Researcher: The target is the large ribosomal subunit protein uL29 from Mycoplasma: MIKDLRGYETQEVKNMIIKLKAKLLENRFKLVQGELTNTAIFKETRRTIAQLLTILRERNEKLTAKDWQHYKEISDKKE

The starting design is a 70-residue minibinder: SPADIEKASLVSTIEGMISLVKEKGGFEDLLNFIEKFLEVAKGAPESLFSLIKDLIADIKDVIGDMYFNQ

The predicted pose of the binder on its target:
């Protein structure tokens, strides 16, 4: 699992983490609103985020506020 | 009632996050998301409180990324 993720460039890893964290927020809000979703998606998503954060740490990189600002400007325009 | 007290505490926590994001600025879409969440939480039955707590935790994690990882 983590071996497959190590082939991504650092910026791609950062983008994946942000996308997955944003997805967690969206899916949890759907749960609060009474929409049906499976709990396995949350556990799998959190595990993948942890693996990607481990990869960043190994590369002496970290997620920054600028990475979040870029993602928000692109993804939240989809309506 | 204990449920009413707990809901008031959750609502107050969410209001605190809104105030923080307003004060810090720079992430308008996150602010809008939290404001929508607040309105849903105000009307939520006790059966949803654990889901509300989970979402609060995830929002706090994102706030940490946005304001404390510079």
């Amino acid at each position: 699992m983590i071996k497959d993720l190590r082939g991504y460039e650092t910026q791609e890893v950062k983008n994946m983490i942000i996308k997955l964290k944003a997805k967690l927020l969206e899916n949890r809000f759907k749960l609060v609103q009474g929409e049906l979703t499976n709990t396995a998606i949350f556990k799998e998503t959190r595990r993948t985020i942890a693996q990607l954060l481990t990869i960043l740490r190994e590369r002496n990189e970290k997620l920054t506020a600028k990475d979040w600002q870029h993602y928000k400007e692109i993804s939240d325009k989809k309506e | 009632s204990p449920a009413d007290i707990e809901k008031a505490s959750l609502v107050s926590t969410i209001e605190g996050m809104i105030s923080l994001v307003k004060e810090k600025g720079g992430f308008e879409d996150l602010l809008n998301f939290i404001e929508k969440f607040l309105e849903v939480a105000k009307g939520a039955p006790e059966s949803l409180f654990s889901l509300i707590k989970d979402l609060i935790a995830d929002i706090k994690d994102v706030i940490g990324d946005m304001y404390f990882n510079q």

Where do they meet?

Modeller: Mainly along two helical stretches of the target, one carrying K21, L25, R28, F29, L31 and V32, the other A65, W68 and Q69. The binder faces them with helices 2 and 3 and a loop. All structures and binding outcomes here are computed, not measured. Each variant is made from the current lead, initially the starting design, and replaces it only if predicted to bind better.

Researcher: In binder helix 3, D65 forms a salt bridge with target K21 and a hydrogen bond with target W68, which binder M66 also touches. Would you expect D65->Y with M66->I to destabilise the complex?

Modeller: Yes, the complex is predicted to be less stable. Both new residues touch target W68, and the tyrosine bonds to the backbone of target T64, but that probably cannot repay the aspartate's lost polar interactions.

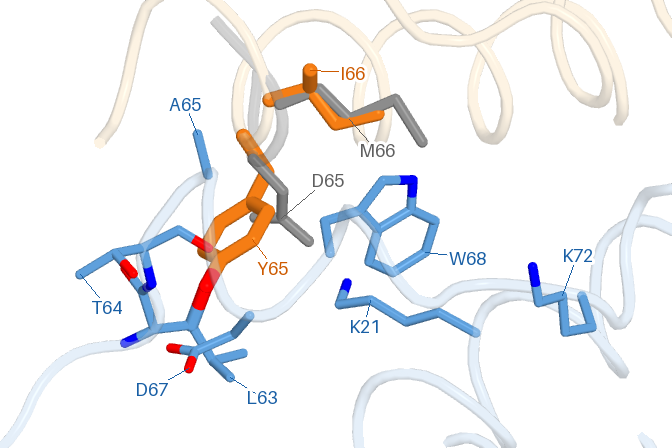
D65->Y and M66->I near target K21, T64 and W68, with old side chains grey, new ones orange and target residues blue. Dashes in these pictures mark polar contacts in a single prediction; a bond that most other predictions lack is treated as absent in the text.

Researcher: Binder F37, in helix 2, rests on target F29, while binder D58, in helix 3, pairs with target R28. Can F37->L with D58->N be regarded as beneficial?

Modeller: No, it is predicted to be detrimental. Leucine still meets target F29, and asparagine hydrogen-bonds to target R28. Losing the charge pair or the aromatic ring could be responsible.

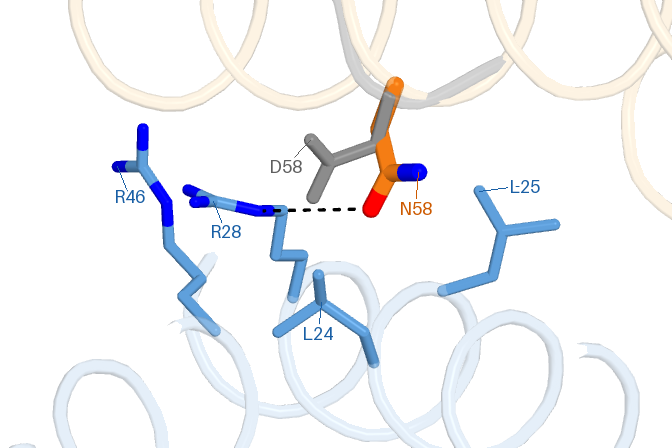
D58->N near target L24, L25, R28 and R46.

Researcher: In helix 3, binder L51 touches target L31 and V32, and binder M66 touches target W68. Does the variant with L51->D and M66->I outperform the current lead?

Modeller: Yes, it is predicted to, and both substitutions carry forward. Aspartate keeps target L31 and isoleucine keeps target W68. Binder G26 gains a backbone hydrogen bond to target Q69, while binder F27 and F37 reach target A65 and V32 respectively. The binder may settle more snugly, though neither substitution can be credited alone.

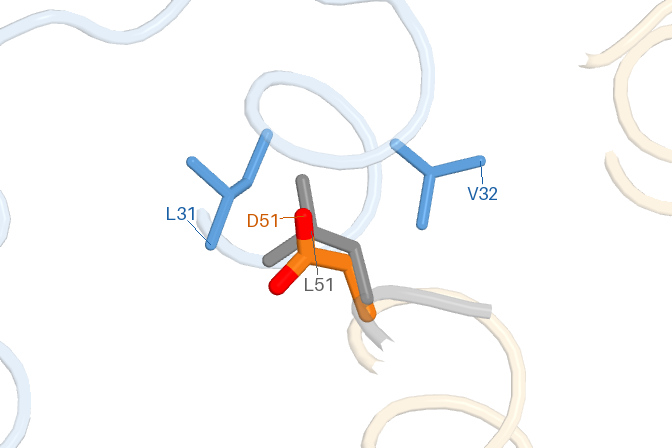
L51->D near target L31 and V32.

Researcher: Along helix 3, binder D51 touches target L31, binder L55 sits among target L25, R28, F29 and V32, and binder V62 meets target L25 and W68. Is complex formation favoured or disfavoured by D51->F, L55->Y and V62->Y?

Modeller: Strongly disfavoured, in the prediction. No reliable bound arrangement emerges, so crowding by three aromatic rings is only a guess.

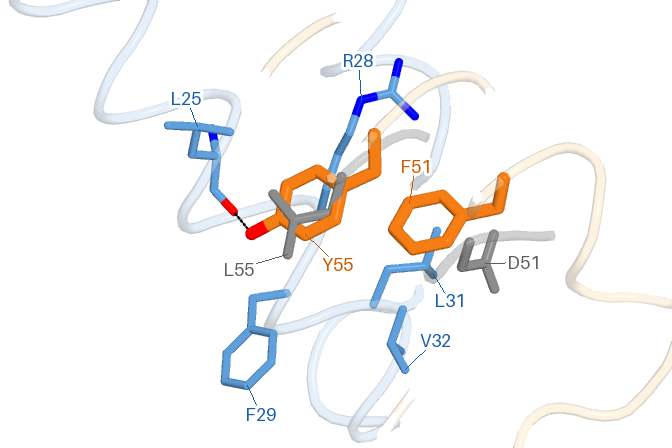
L55->Y and D51->F near target L25, R28, F29, L31 and V32.

Researcher: Binder loop residue F27 touches target A65, W68 and Q69. In helix 3, binder D54 pairs with target R28, which binder L55 also touches. True or false: F27->L, D54->S and L55->I would cost some binding.

Modeller: True, much predicted binding is lost. The salt bridge disappears, the new leucine keeps only target W68, and isoleucine misses target L25 and F29. Each loss may contribute.

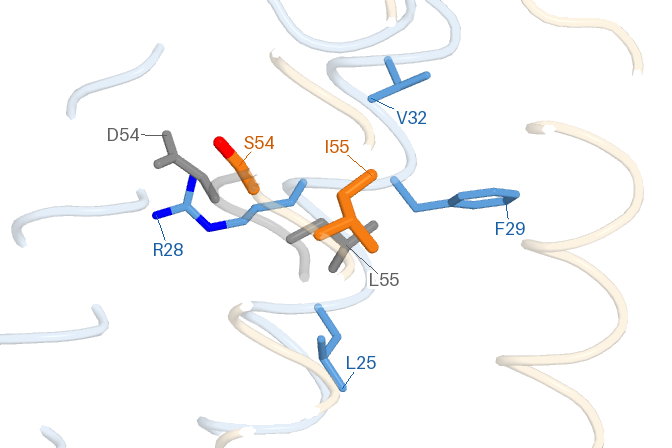
L55->I and D54->S near target L25, R28, F29 and V32.

Researcher: Binder F37 and L55 both touch target F29 and V32, and binder loop residue N69 bonds to the backbone of target L63. Do F37->H, L55->E and N69->L make a better binder?

Modeller: No, a far poorer one is predicted. Histidine loses target V32, glutamate loses target F29 and V32, and the loop's bond goes. Polar groups probably suit this hydrophobic patch badly.

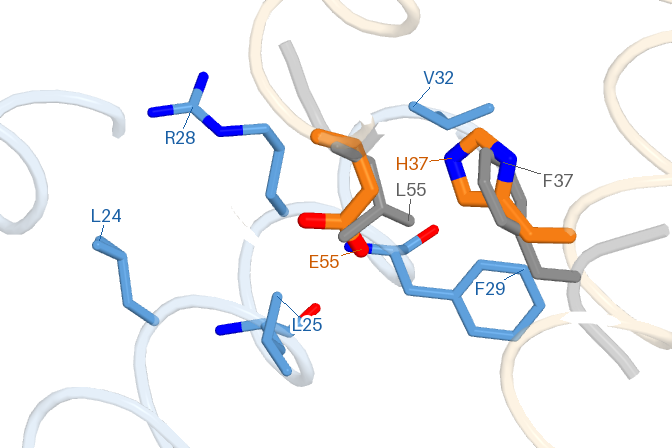
L55->E and F37->H near target L25, R28, F29 and V32.

Researcher: In helix 2, binder D29 touches target K72, and binder V40 touches target F29, V32 and Q33. Binder I66 meets target W68. Would you expect D29->W, V40->Y and I66->W to destabilise the complex?

Modeller: Yes, predicted stability falls sharply. Binder W29 spreads over target A22, L25, W68, Y71 and K72, but tyrosine misses target V32 and binder G26 loses its hydrogen bond. The added bulk may disturb the fit.

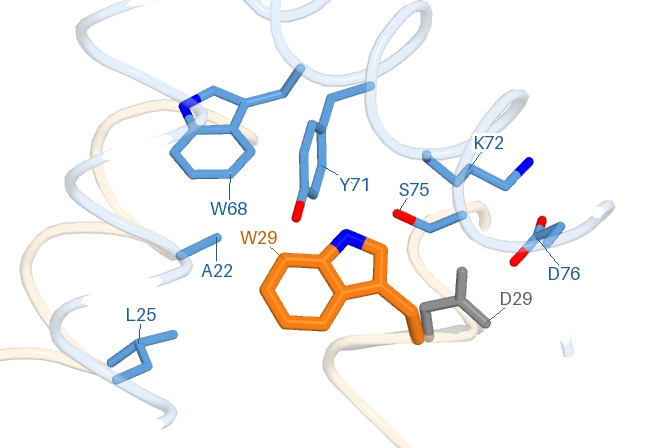
D29->W near target A22, L25, W68, Y71 and K72.

Researcher: Binder F33, in helix 2, lies against target L25, F29 and I74, and binder D54 pairs with target R28. Can F33->Q with D54->T be considered beneficial?

Modeller: No, it is modelled as highly detrimental. Glutamine retains only target F29, and threonine touches target R28 without a salt bridge. Both hydrophobic cover and charge pairing probably suffer.

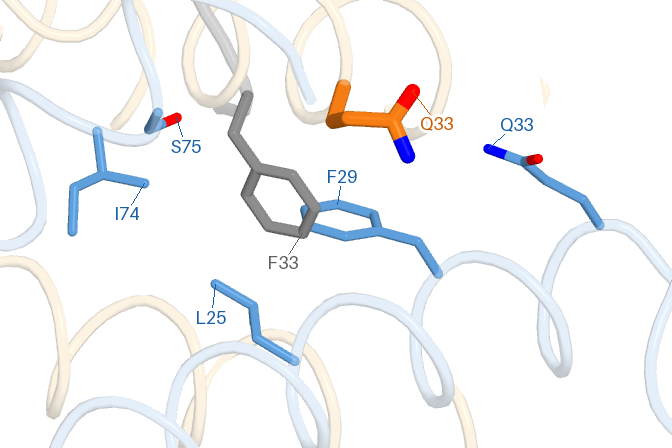
F33->Q near target L25, F29 and I74.

Researcher: Binder F27 touches target A65, W68 and Q69, binder D51 meets target L31, and binder D58 pairs with target R28. Does the F27->L, D51->M, D58->W variant outperform the current lead?

Modeller: No, it is predicted to underperform badly. With no dependable model of this complex, contacts cannot explain why.

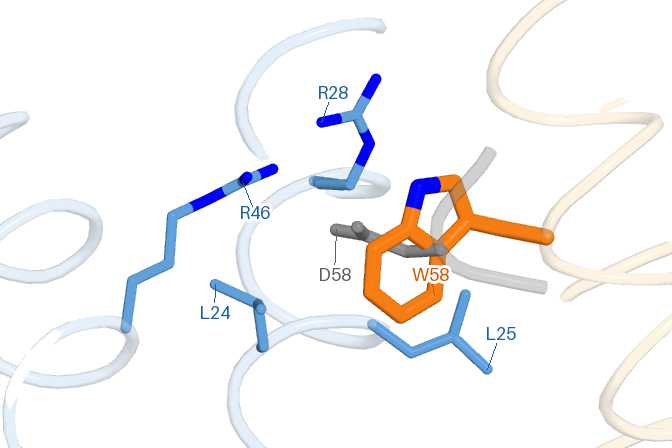
D58->W near target L24, L25, R28 and R46.

Researcher: Take binder F27, beside target W68, and binder L55, among target L25, R28, F29 and V32. Is complex formation favoured or disfavoured by F27->L with L55->F?

Modeller: It is predicted to be heavily disfavoured. The new leucine misses target A65, and phenylalanine misses target F29 and V32. Binder I52 and V62 also lose contacts, suggesting that the ring displaces helix 3.

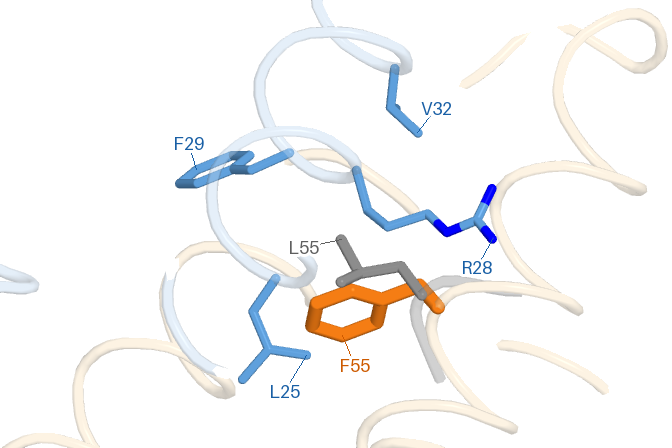
L55->F near target L25, R28, F29 and V32.

Researcher: Binder F37 and L55 share target F29 and V32, while binder I66 touches target W68. True or false: F37->W, L55->M and I66->V would cost some binding.

Modeller: True, the computed loss is large. Valine keeps target W68 and tryptophan reaches target R28, but methionine only grazes that arginine, and binder F33 loses target F29. Hydrophobic residues here apparently need a matching shape too.

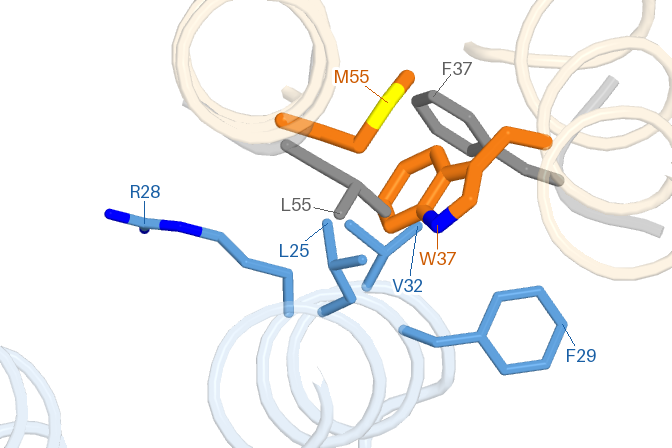
F37->W and L55->M near target L25, R28, F29 and V32.

Researcher: Binder F33 covers target L25, F29 and I74, and binder D51 touches target L31. Is the version with F33->Q and D51->S a better binder?

Modeller: No, it is predicted to be poorer. Serine merely brushes target L31 and V32, and glutamine again keeps only target F29, suggesting that the phenylalanine's broad hydrophobic surface matters.

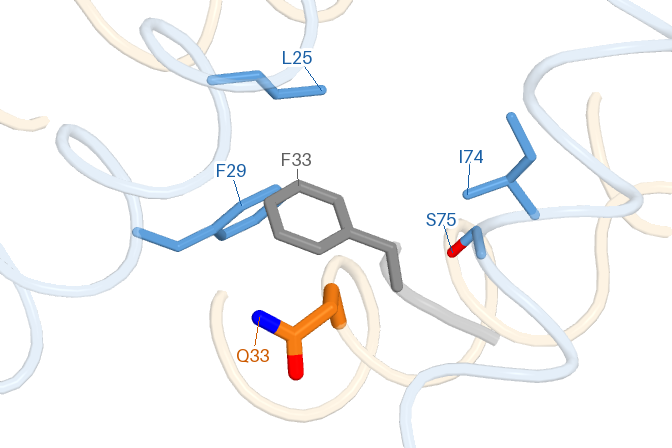
F33->Q near target L25, F29, I74 and S75.

Researcher: Binder loop residues G26 and Q70 make backbone hydrogen bonds to target Q69 and K62 respectively, and binder N32, in helix 2, grazes target K78. Would you expect G26->S, N32->M and Q70->N to destabilise the complex?

Modeller: No, predicted stability stays about the same, so the current lead stands. None of the replacements holds a lasting contact, so the old ones seem dispensable.

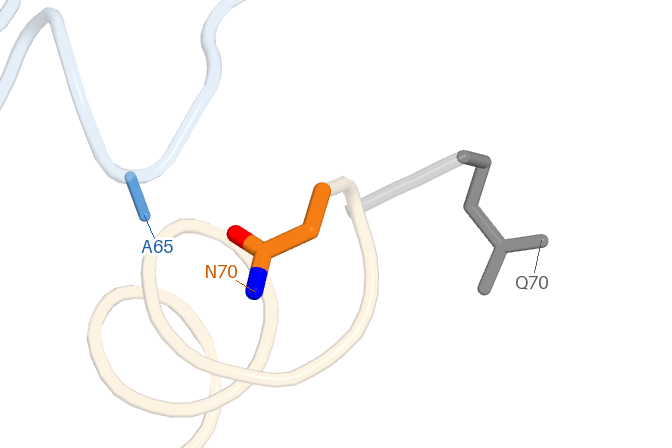
Q70->N near target A65, with the old binder laid onto the new pose.

Researcher: Binder F27 touches target A65, W68 and Q69, while binder L30, in helix 2, has no consistent partner. Can F27->T with L30->W be regarded as beneficial?

Modeller: No, it is predicted to be very detrimental. The binder sits differently, with threonine disengaged and tryptophan against target I18. The new bulk may be incompatible with the earlier arrangement.

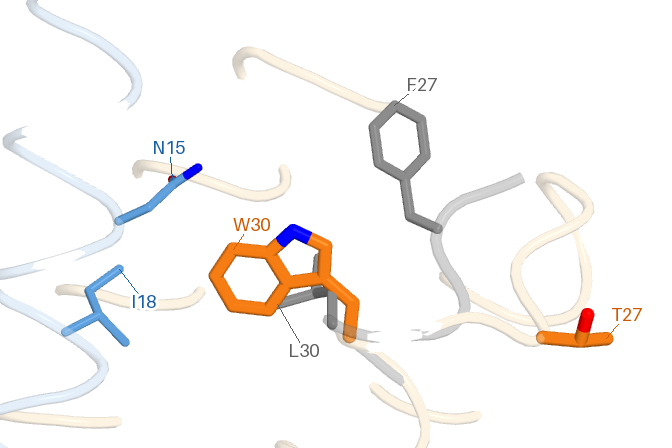
F27->T and L30->W with target N15 and I18, the old binder laid onto the new pose.

Researcher: Binder F27 has those same partners. Binder K36, in helix 2, bonds to the backbone of target K78, and binder L48, in helix 3, skims target L31, V32 and G34. Does the F27->Q, K36->R, L48->K variant outperform the current lead?

Modeller: Yes, it is predicted to, and all three substitutions carry forward. Glutamine bonds to the backbone of target A65 while touching target W68, arginine lies on target F29, and lysine bonds to the backbone of target L31 while touching target V32. Long polar side chains may suit these edges by combining packing with hydrogen bonding, though their separate contributions are unknown.

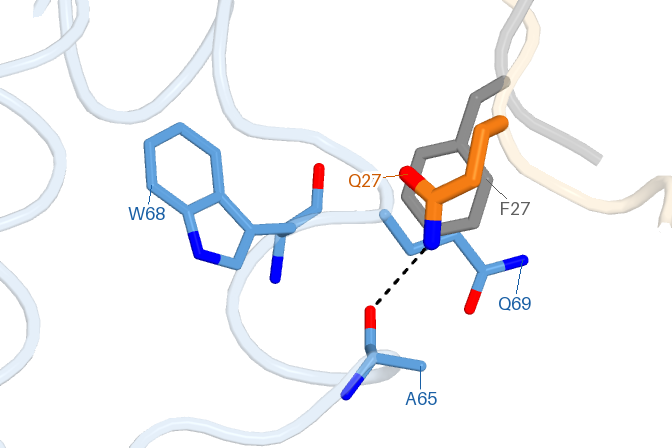
F27->Q near target A65, W68 and Q69.

Researcher: Binder S12, G43 and K60, in helices 1, 2 and 3 respectively, make no sustained target contact. Is complex formation favoured or disfavoured by S12->K, G43->N and K60->L?

Modeller: Neither; predicted formation is essentially unaffected, and they are not kept. The new residues also stay clear of the target, which probably explains it.

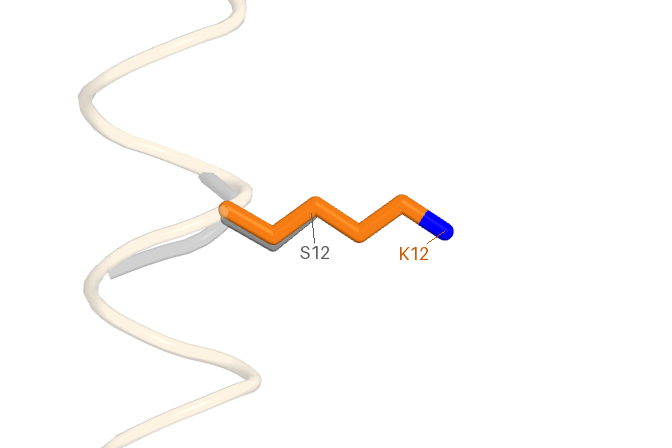
S12->K, with no target residue close enough to draw.

Researcher: Binder D29 touches target Y71 and bonds to the backbone of target K72. Binder R36 rests on target F29, and binder D54 pairs with target R28. True or false: D29->F, R36->V and D54->Y would cost some binding.

Modeller: True, predicted binding drops. All three still touch the target, but the backbone bond goes, and target R28 loses its salt bridges to binder positions 54 and 58. Packing probably cannot replace those interactions.

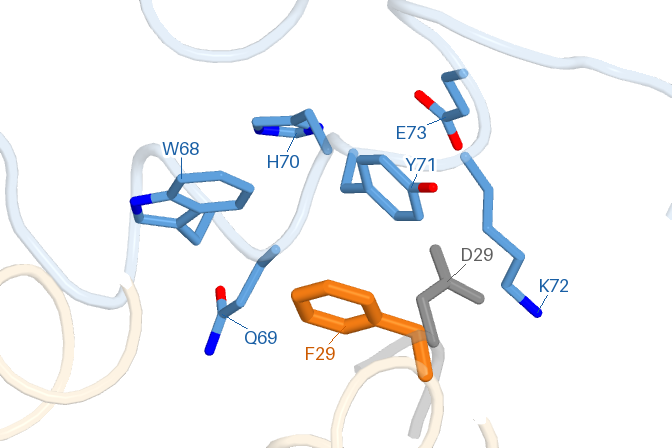
D29->F near target W68, Y71 and K72.

Researcher: In helix 3, binder I59 grazes target L25 and binder V62 touches target W68. Do I59->A and V62->A make a better binder?

Modeller: No, it is predicted to be on par with the current lead, which stays. The alanines preserve both contacts, suggesting little bulk is needed here.

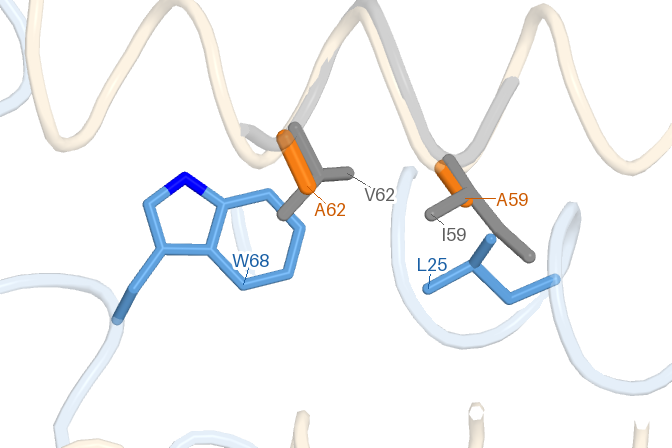
V62->A and I59->A near target L25 and W68.

Researcher: Binder D51 now touches target L31 and V32, and binder D58 pairs with target R28. Would you expect D51->E with D58->E to destabilise the complex?

Modeller: No, modelled stability is about the same, and neither is adopted. Binder E51 keeps both contacts, while binder E58 touches target L24 and L25 and pairs with target R46 instead. One salt bridge may compensate for the other.

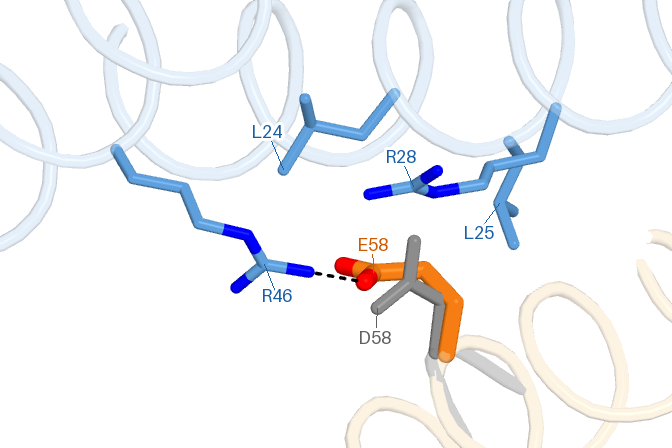
D58->E near target L24, L25, R28 and R46.

Researcher: Which design comes out best overall?

Modeller: The one carrying F27->Q, K36->R, L48->K, L51->D and M66->I. It is predicted to bind far better than the start, with a confidently modelled interface: SPADIEKASLVSTIEGMISLVKEKGGQEDLLNFIERFLEVAKGAPESKFSDIKDLIADIKDVIGDIYFNQ

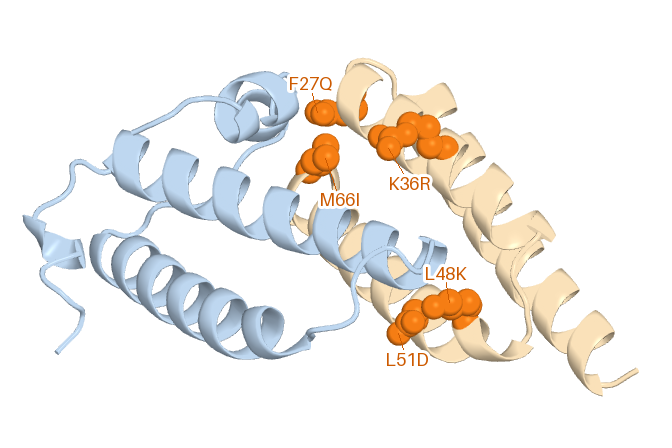
The final complex, with the target pale blue, the binder pale orange and side chains differing from the start as orange spheres.

Researcher: What does this target want from a binder?

Modeller: The predictions favour a closely fitted hydrophobic centre, with binder F33, F37 and L55 covering the patch around target L25 and F29. They favour acids alongside it, at binder positions 54 and 58 near target R28, and at 65 near target K21, which the unvaried binder D61 also engages. At the edges they favour binder Q27, D29 and K48 bonding to target backbone, accompanied by binder R36, D51 and I66. Binder positions 59 and 62 tolerate alanine.

Substitutions come in groups, so these roles are inferences. Still, the predictions argue against replacing binder L55, making binder position 33 or 37 polar, neutralising the salt-bridging acids, or crowding the interface with extra aromatic rings.